# Pairing a minibinder with a strand of a peptidase domain

A cysteine, the only one in the sequence, lies amid isoleucine and alanine in a strand near the end of this target, a peptidase S24/S26A/S26B/S26C domain-containing protein from Candidatus Kaiserbacteria. A 68-residue minibinder was modelled against the surface around it. All structures and binding effects described here were computed, and none was measured.

Target sequence: MAGFGSPIDDGRDVGSLEAWLLADPDATYLISMDGDALLDAQIAPGDFLLTQRTRTVRAGDIVVAEIDGDYVVRFLRKNGRGEQYLEAANDAYPKLVPQESLNIEGKVIACIRKYGSE

Starting binder: GYNFEFRMYGVVGDGIEFPGEETFNVEITDEEAAEALKGVDINDEKAVILAFFRLFLRMYKKLKAANQ

The two are predicted to dock like this:
């Protein structure tokens, strides 16, 4: 998956610009959704995803993750044995079961869609 | 004016909570945009979007406080 960008707020440039929005020392950043893997969750190509770098993620969160060398945006799930996997919101995409690695980079806390300007 | 859909996924912030998934359709007037974009590089689309999102959160926080 392409679309991982540098955070808009990487802590050096804005210090506390994001702090009053989120009240959180974790970095937040905006990425562009450039694929359709989350289309059935109403997240479409061109949407912006506000992503919070955090270690506190749960099943059901939409996560930005590295899985087996690939960067993706998917739902975080657990199977009946408590093992984590990633699931799209699009039947065209298989669930992704980590074979080598799963590294969760952050969770999506908002989806922002711009409509035509006036 | 500027029209956005902000869909929130249970964000916990500085006194701001969105339990569960909530969606807001927001119109930002040209006057509100001018104020929100002070000091923002208007050629940086992500910075512009973030500035409008901050404005939305500020308005939401005021509305929620007024209803308590």
């Amino acid at each position: 998956m392409a679309g991982f960008g540098s955070p808009i707020d990487d802590g050096r440039d804005v210090g506390s610009l994001e702090a009053w929005l989120l009240a959180d020392p974790d970095a937040t950043y905006l990425i562009s959704m450039d694929g359709d893997a989350l289309l059935d969750a109403q997240i479409a190509p061109g949407d912006f995803l506000l992503t919070q770098r955090t270690r506190t993620v749960r099943a059901g969160d939409i996560v930005v993750a590295e899985i087996d060398g690939d960067y993706v945006v998917r739902f975080l799930r657990k199977n009946g044995r408590g093992e984590q996997y990633l699931e799209a919101a699009n039947d065209a995409y298989p669930k992704l079961v980590p074979q080598e690695s799963l590294n969760i980079e952050g969770k999506v806390i908002a989806c922002i869609r711009k409509y035509g300007s006036e | 004016g500027y029209n956005f859909e902000f869909r929130m996924y249970g964000v916990v912030g500085d006194g701001i909570e969105f339990p569960g998934e909530e969606t807001f359709n927001v119109e930002i007037t040209d006057e509100e945009a001018a104020e929100a974009l002070k000091g923002v590089d208007i050629n940086d689309e992500k910075a512009v979007i973030l500035a409008f999102f901050r404005l939305f959160l500020r308005m939401y926080k005021k509305l929620k406080a007024a209803n308590q």

At the outset, the binder's first strand ran alongside the target's cysteine-bearing strand. Backbone hydrogen bonds joined binder Asn3, Glu5, Arg7 and Tyr9 to target Tyr115, Arg113, Cys111 and Ile109, respectively. The binder's second helix covered a hydrophobic patch that included target Leu30, Phe48 and Ile112. Each candidate was made from, and compared with, the best design so far, called the reference. All edits were to the binder.

## 1. Positions 3 and 11

With histidine in place of Asn3 and serine in place of Val11, computed binding went up. On the first strand, His3 kept the backbone bond to target Tyr115 and added packing against that residue. On the second, Ser11 gave up valine's faint contact with target Ile109. A ring lying against tyrosine may have helped, but the edits came together and neither could claim the gain. This candidate became the reference.

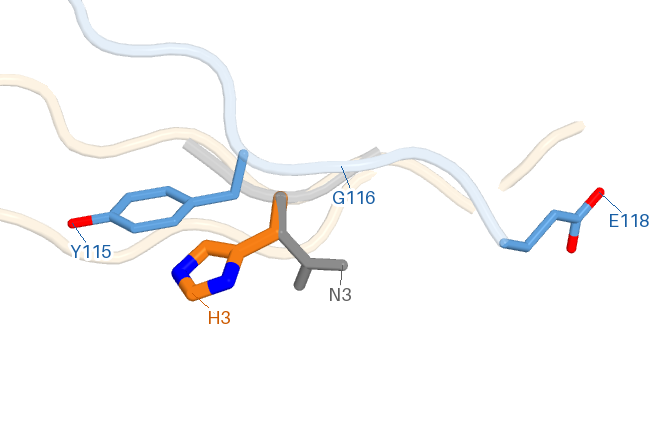
Histidine in place of Asn3 near target Tyr115, Gly116 and Glu118, with the old side chain gray, the new one orange and target residues blue. Here and below, any dashes link polar atoms that lie close in one sampled model; some don't hold up in repeat predictions, and the text doesn't count them.

## 2. Position 42

Valine in place of Ile42 left predicted affinity about the same. Neither side chain made lasting contact with the target from this binder loop, so trimming a methyl group probably mattered little. The reference was kept.

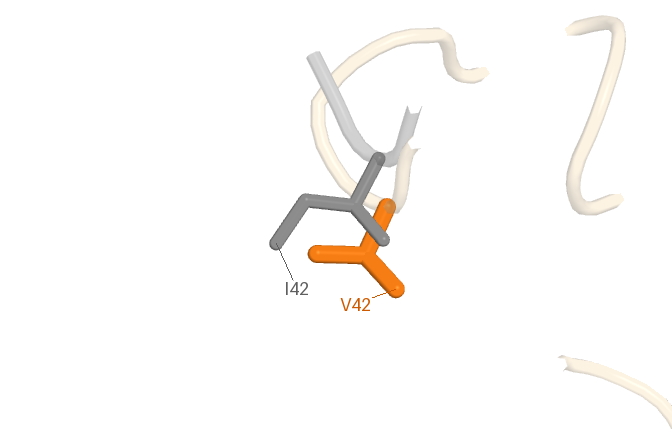
Valine in place of Ile42, with no target residue close enough to draw.

## 3. Position 5

Phenylalanine in place of Glu5 was expected to give a weaker binder. The ring packed against target Arg113 and Tyr115, and the backbone pairing survived, but glutamate's side-chain hydrogen bond to Tyr115 was lost. Binder Arg7 also stopped packing on target Gln42 and moved its hydrogen bond from that residue's backbone to its side chain. An acidic, hydrogen-bonding group apparently suited this spot beside an arginine better than extra hydrophobic surface did. Glu5 stayed.

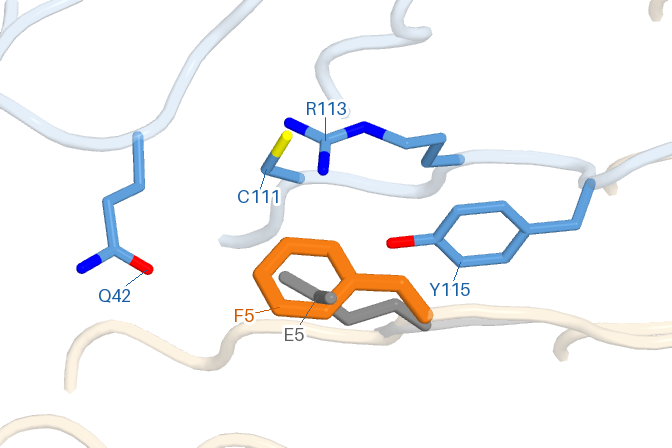
Phenylalanine in place of Glu5, with target Gln42, Cys111, Arg113 and Tyr115.

## 4. Position 54

Computed binding held steady with lysine in place of Arg54. This helix arginine had formed a salt bridge with target Glu18 in the starting design, but in the reference it merely rested against Leu17 and Glu18. Lysine made no persistent contact, which suggested that those interactions were dispensable. The edit was not adopted.

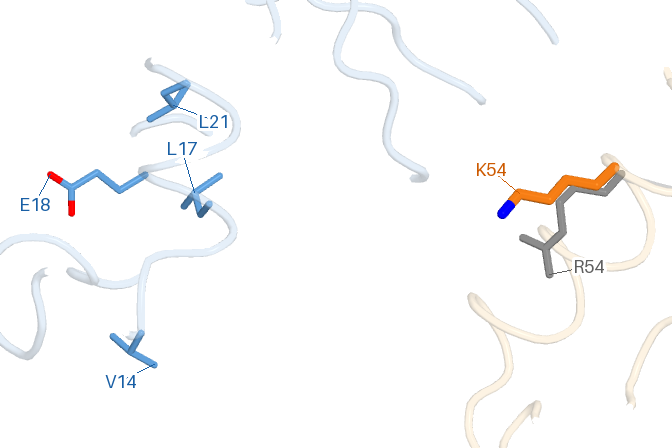
Lysine in place of Arg54, with target Val14, Leu17, Glu18 and Leu21.

## 5. Positions 7 and 49

The next candidate had glycine in place of Arg7 and phenylalanine in place of Ile49, and predicted affinity decreased sharply. Gly7 retained the backbone bond to target Cys111 but lost arginine's packing and hydrogen bond at Gln42. In the helix, Phe49 met the same target residues as isoleucine had: Leu30, Phe48 and Ile112. The binder shifted, however, and its Met8, Glu45 and Leu50 lost their packing. A flexible glycine in the strand or a bulky ring under the helix could each have been responsible. Both edits were discarded.

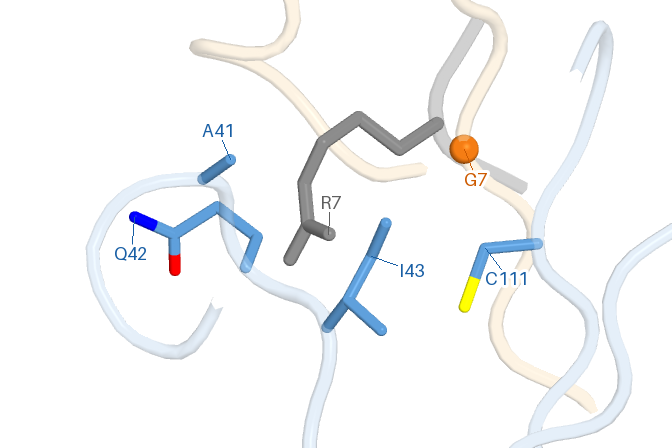
Glycine in place of Arg7, with target Ala41, Gln42, Ile43 and Cys111.

## 6. Positions 13 and 61

Computed binding went down with asparagine in place of Gly13 and tyrosine in place of Lys61. Neither original residue had held a steady contact. Asn13, on the second strand, made none either, while Tyr61, on the second helix, only grazed target Leu17. The binder sat differently, but the contacts did not explain the loss. The reference stood.

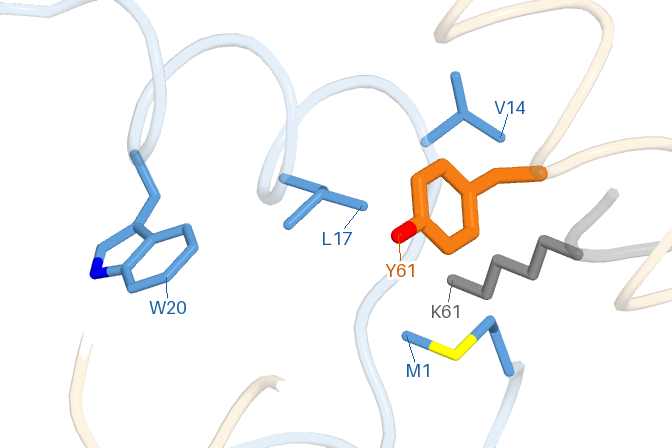
Tyrosine in place of Lys61, with target Met1, Val14, Leu17 and Trp20.

## 7. Positions 6 and 50

Glutamine in place of Phe6, together with isoleucine in place of Leu50, was expected to make a much weaker binder. Gln6 still lay against target Ile112, but offered a polar amide where an aromatic ring had met the hydrocarbon side chain. Ile50, in the helix, lost leucine's contact with target Leu30, and the binder moved. Poorer hydrophobic matching was a plausible cause, although the edits could not be separated. Neither was kept.

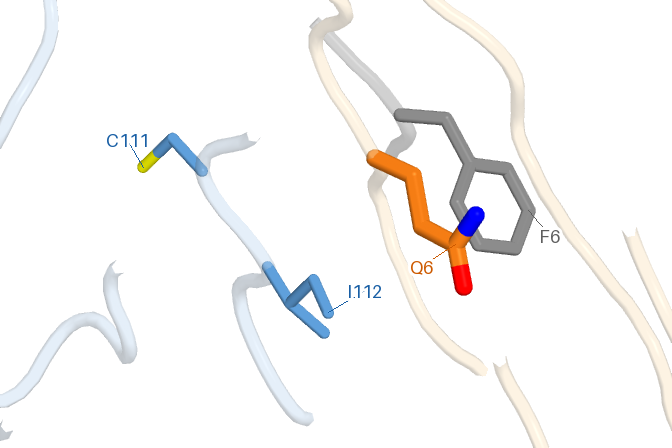
Glutamine in place of Phe6, with target Cys111 and Ile112.

## 8. Position 9

Methionine in place of Tyr9 produced no clear change in predicted affinity. From the loop after the first strand, tyrosine had spread across target Ile62 and Val108 through Cys111. Methionine kept only the packing and backbone bond at Ile109. The binder shifted, and its Arg7 gained a hydrogen bond to the backbone of target Ala41, perhaps in compensation. Tyr9 remained, though its broad footprint did not appear essential.

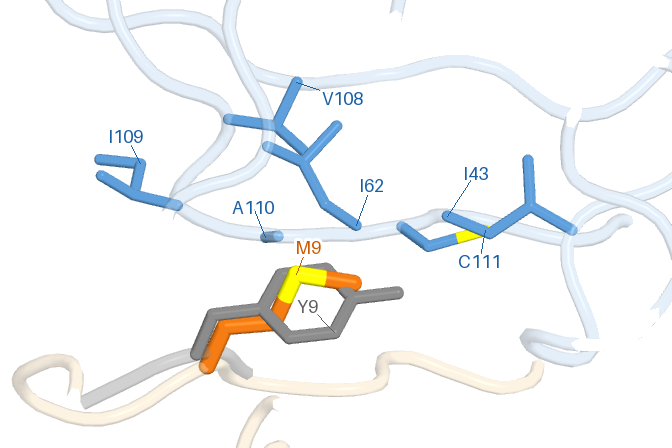
Methionine in place of Tyr9, with target Ile43, Ile62 and Val108 through Cys111.

## 9. Positions 7 and 46

With proline in place of Arg7 and asparagine in place of Lys46, computed binding went down steeply. No reliable bound arrangement emerged, so new contacts could not be assigned. Proline lacks the amide hydrogen used in strand pairing and may have broken the link to target Cys111. The helix edit also removed a side chain that had rested on target Leu30. The candidate was set aside.

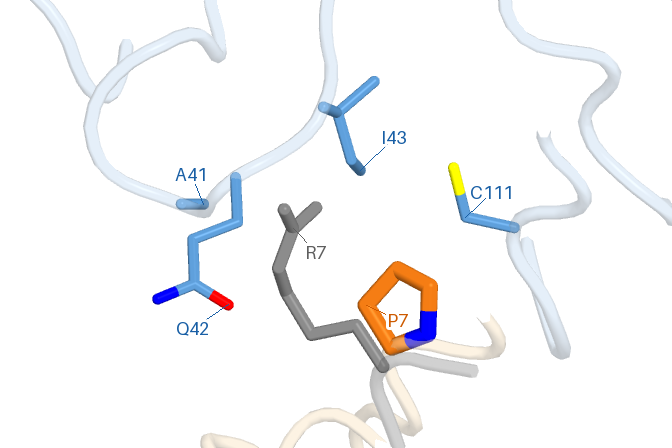
Proline in place of Arg7, with target Ala41, Gln42, Ile43 and Cys111.

## 10. Positions 7 and 12

Predicted affinity decreased greatly with histidine in place of Arg7 and leucine in place of Val12. His7 preserved the backbone bond to target Cys111 but no longer engaged Gln42. Leu12 packed more fully on target Ile109 than valine had, and binder Glu5 gained a salt bridge with target Arg113, yet these did not make up the loss.

Glycine, proline and histidine at position 7 had now all accompanied large losses, though always with a second edit. Arginine's long reach to Gln42 therefore seemed valuable, despite its proximity to the like-charged Arg113. The reference was unchanged.

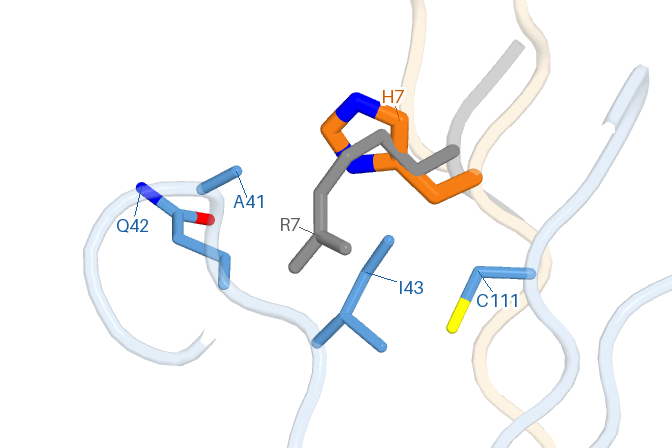
Histidine in place of Arg7, with target Ala41, Gln42, Ile43 and Cys111.

## 11. Positions 4 and 13

Tyrosine in place of Phe4 and leucine in place of Gly13 gave a candidate expected to be a stronger binder. Tyr4 packed on target Ile112 and Lys114, as phenylalanine had. Leu13 put a hydrophobic side chain against target Ile109, where glycine had offered none. As the binder shifted, its Ser11 also met Ile109 and its Lys46 met target Phe48. Better coverage of Ile109 was a likely contribution, although a role for the tyrosine could not be excluded. This became the new reference.

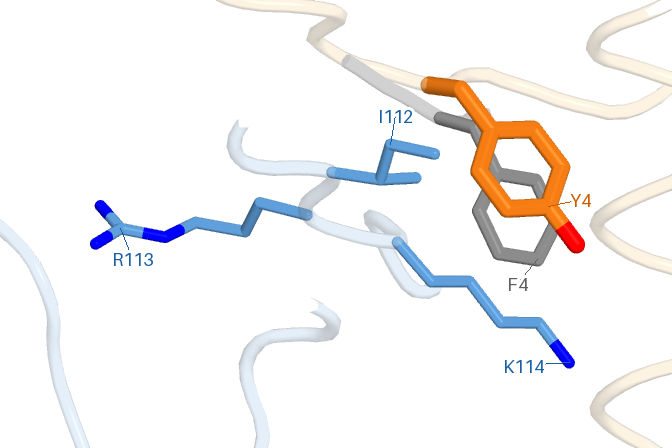
Tyrosine in place of Phe4, with target Ile112, Arg113 and Lys114.

## 12. Positions 3 and 54

Computed binding was essentially unchanged with asparagine in place of His3 and lysine in place of Arg54. Asn3 lost the packing on target Tyr115 but kept the backbone bond. Position 54 had no lasting target contact with either side chain. The histidine ring thus looked less important than the first candidate had suggested, at least in this background. The reference was retained.

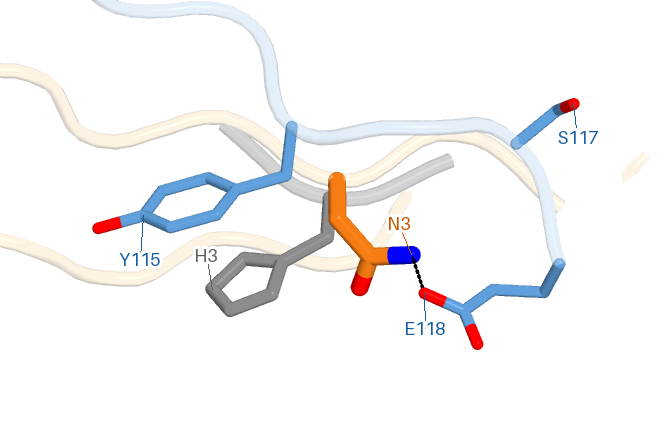
Asparagine in place of His3, with target Tyr115, Ser117 and Glu118.

## 13. Positions 3 and 46

Arginine in place of His3 and glutamate in place of Lys46 left predicted affinity roughly level. Arg3 traded packing on target Tyr115 for a salt bridge with Glu118. Glu46 still touched target Leu30 but lost Ile31 and Phe48, and binder Val12 lost its backbone's hydrogen bond to target Gln52. Gains and losses may have cancelled, or both positions may simply have been tolerant. Neither edit was carried forward.

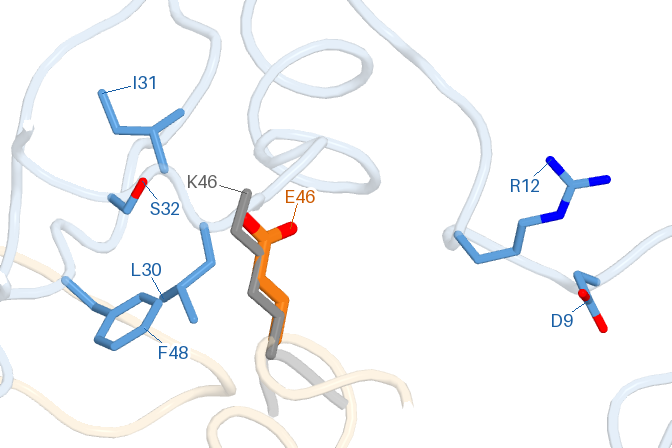
Glutamate in place of Lys46, with target residues including Leu30, Ile31, Ser32 and Phe48.

## 14. Positions 3 and 50

With asparagine in place of His3 and arginine in place of Leu50, the candidate was expected to bind about as well as the reference. This time Asn3 kept both packing and backbone bonding at target Tyr115. Arg50 exchanged leucine's contacts with target Leu21 and Leu30 for packing on Trp20 and hydrogen bonds to Thr28. This helix position could apparently accept a long charged side chain when polar partners were within reach. The reference stayed.

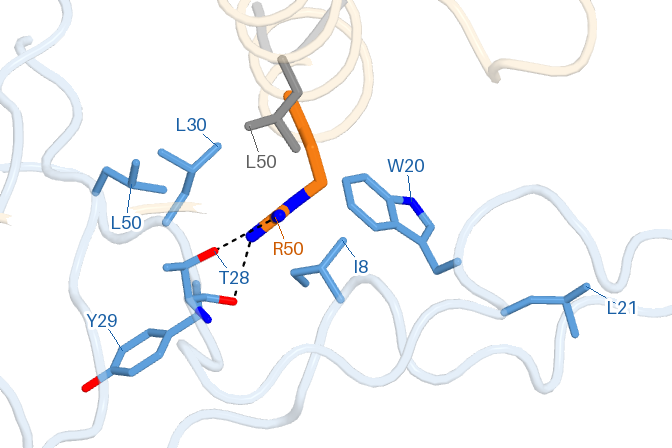
Arginine in place of binder Leu50, with target residues including Trp20, Leu21, Thr28 and Leu30.

## 15. Positions 13 and 50

Predicted affinity decreased with alanine in place of Leu13 and proline in place of Leu50. Ala13 no longer covered target Ile109 and only brushed Leu22. Pro50 lost target Leu21 and scarcely reached Leu30, while binder Lys46 came away from Leu30 and Phe48. Lost hydrophobic coverage, distortion of the helix by proline, or both could have accounted for the result. Both leucines were kept.

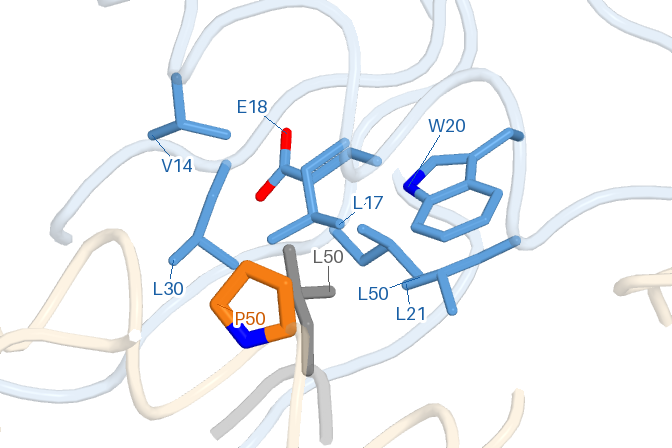
Proline in place of binder Leu50, with target residues including Glu18, Trp20, Leu21 and Leu30.

## 16. Positions 4 and 5

Glutamine in place of Tyr4 and isoleucine in place of Glu5 sent computed binding far down. Gln4 kept contact with target Lys114 but lost Ile112. Ile5 maintained the backbone bond to target Arg113 while losing both packing and hydrogen bonding at Tyr115. This agreed with the earlier loss on making position 5 hydrophobic, and removing the neighbouring ring may have added to it. The edits were dropped.

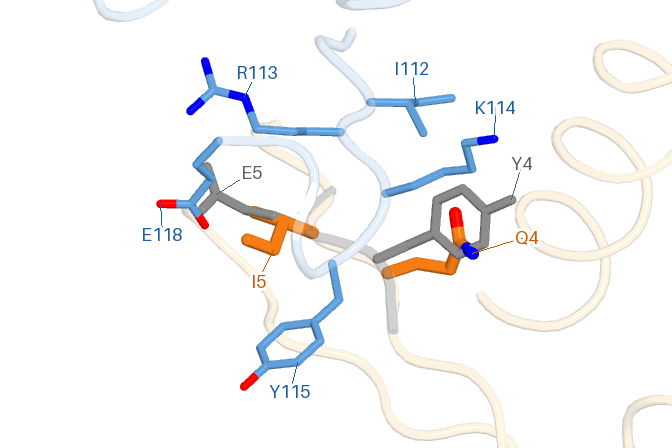
Glutamine in place of Tyr4 and isoleucine in place of Glu5, with target Ile112, Arg113, Lys114, Tyr115 and Glu118.

## 17. Positions 53 and 54

Predicted affinity hardly moved with methionine in place of Phe53 and tyrosine in place of Arg54. Met53 continued to pack on target Leu50 but lost Ile112. Tyr54, like arginine, found no steady partner. A flexible hydrophobic side chain seemed an adequate substitute for the ring in this part of the helix. The reference was left as it was.

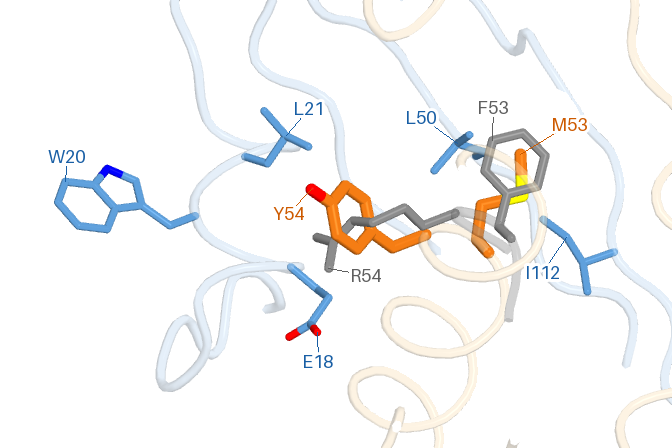
Methionine in place of Phe53 and tyrosine in place of Arg54, with target Glu18, Trp20, Leu21, Leu50 and Ile112.

## 18. Position 10

With aspartate in place of Gly10, predicted affinity increased. Glycine, in the loop between the binder's first and second strands, had made only glancing contact with target Lys107, whereas Asp10 hydrogen-bonded to that residue through its own backbone. Aspartate may have steadied the turn, and its charge would suit a nearby lysine, although no salt bridge appeared. The gain belonged to this single edit, which was kept.

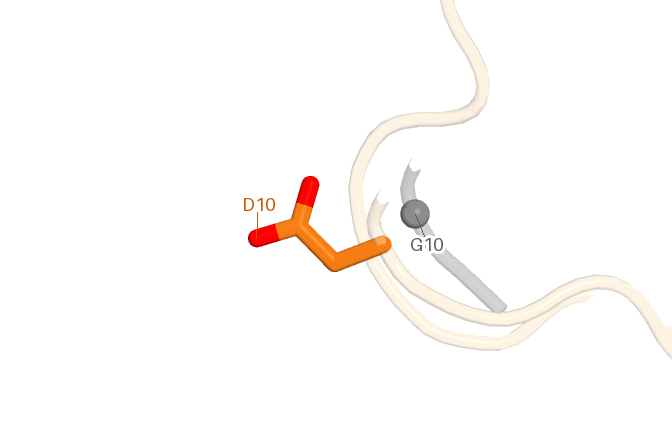
Aspartate in place of Gly10, with no target residue close enough to draw.

## The resulting design

Candidate 18 was the best overall. It differed from the start at His3, Tyr4, Asp10, Ser11 and Leu13, had a confidently modelled interface, and was expected to be a much stronger binder.

Final binder: GYHYEFRMYDSVLDGIEFPGEETFNVEITDEEAAEALKGVDINDEKAVILAFFRLFLRMYKKLKAANQ

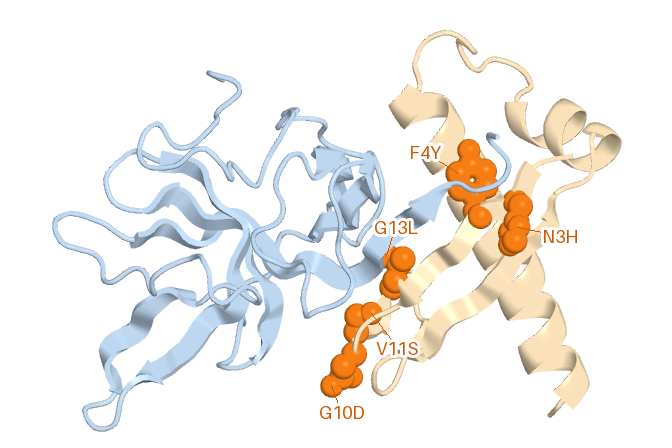
The final complex, with the target pale blue, the binder pale orange and the side chains that differ from the start as orange spheres.

## What the predictions favored

The predictions favored a binder strand paired through positions 3, 5, 7 and 9 with target Tyr115, Arg113, Cys111 and Ile109. Along it, they preferred aromatic rings at positions 4 and 6 over target Ile112, glutamate at 5 beside Arg113 and Tyr115, and arginine at 7 reaching Gln42. Beyond the strand, they favored aspartate at 10 near target Lys107 and leucine at 13 against Ile109. On the helix, binder Ile49 and Phe53 supplied hydrophobic cover for target Leu30, Phe48, Leu50 and Ile112. Only the preferences at positions 5 and 10 rested on single edits.

Binder positions 3, 42 and 54 tolerated the alternatives tried, methionine served at 9 and 53, and position 50 accepted leucine or arginine. The predictions argued against a hydrophobic residue at 5 and, on the evidence of paired edits, against glutamine at 4 or 6, glycine or histidine at 7, and proline in the paired strand or the contacting helix.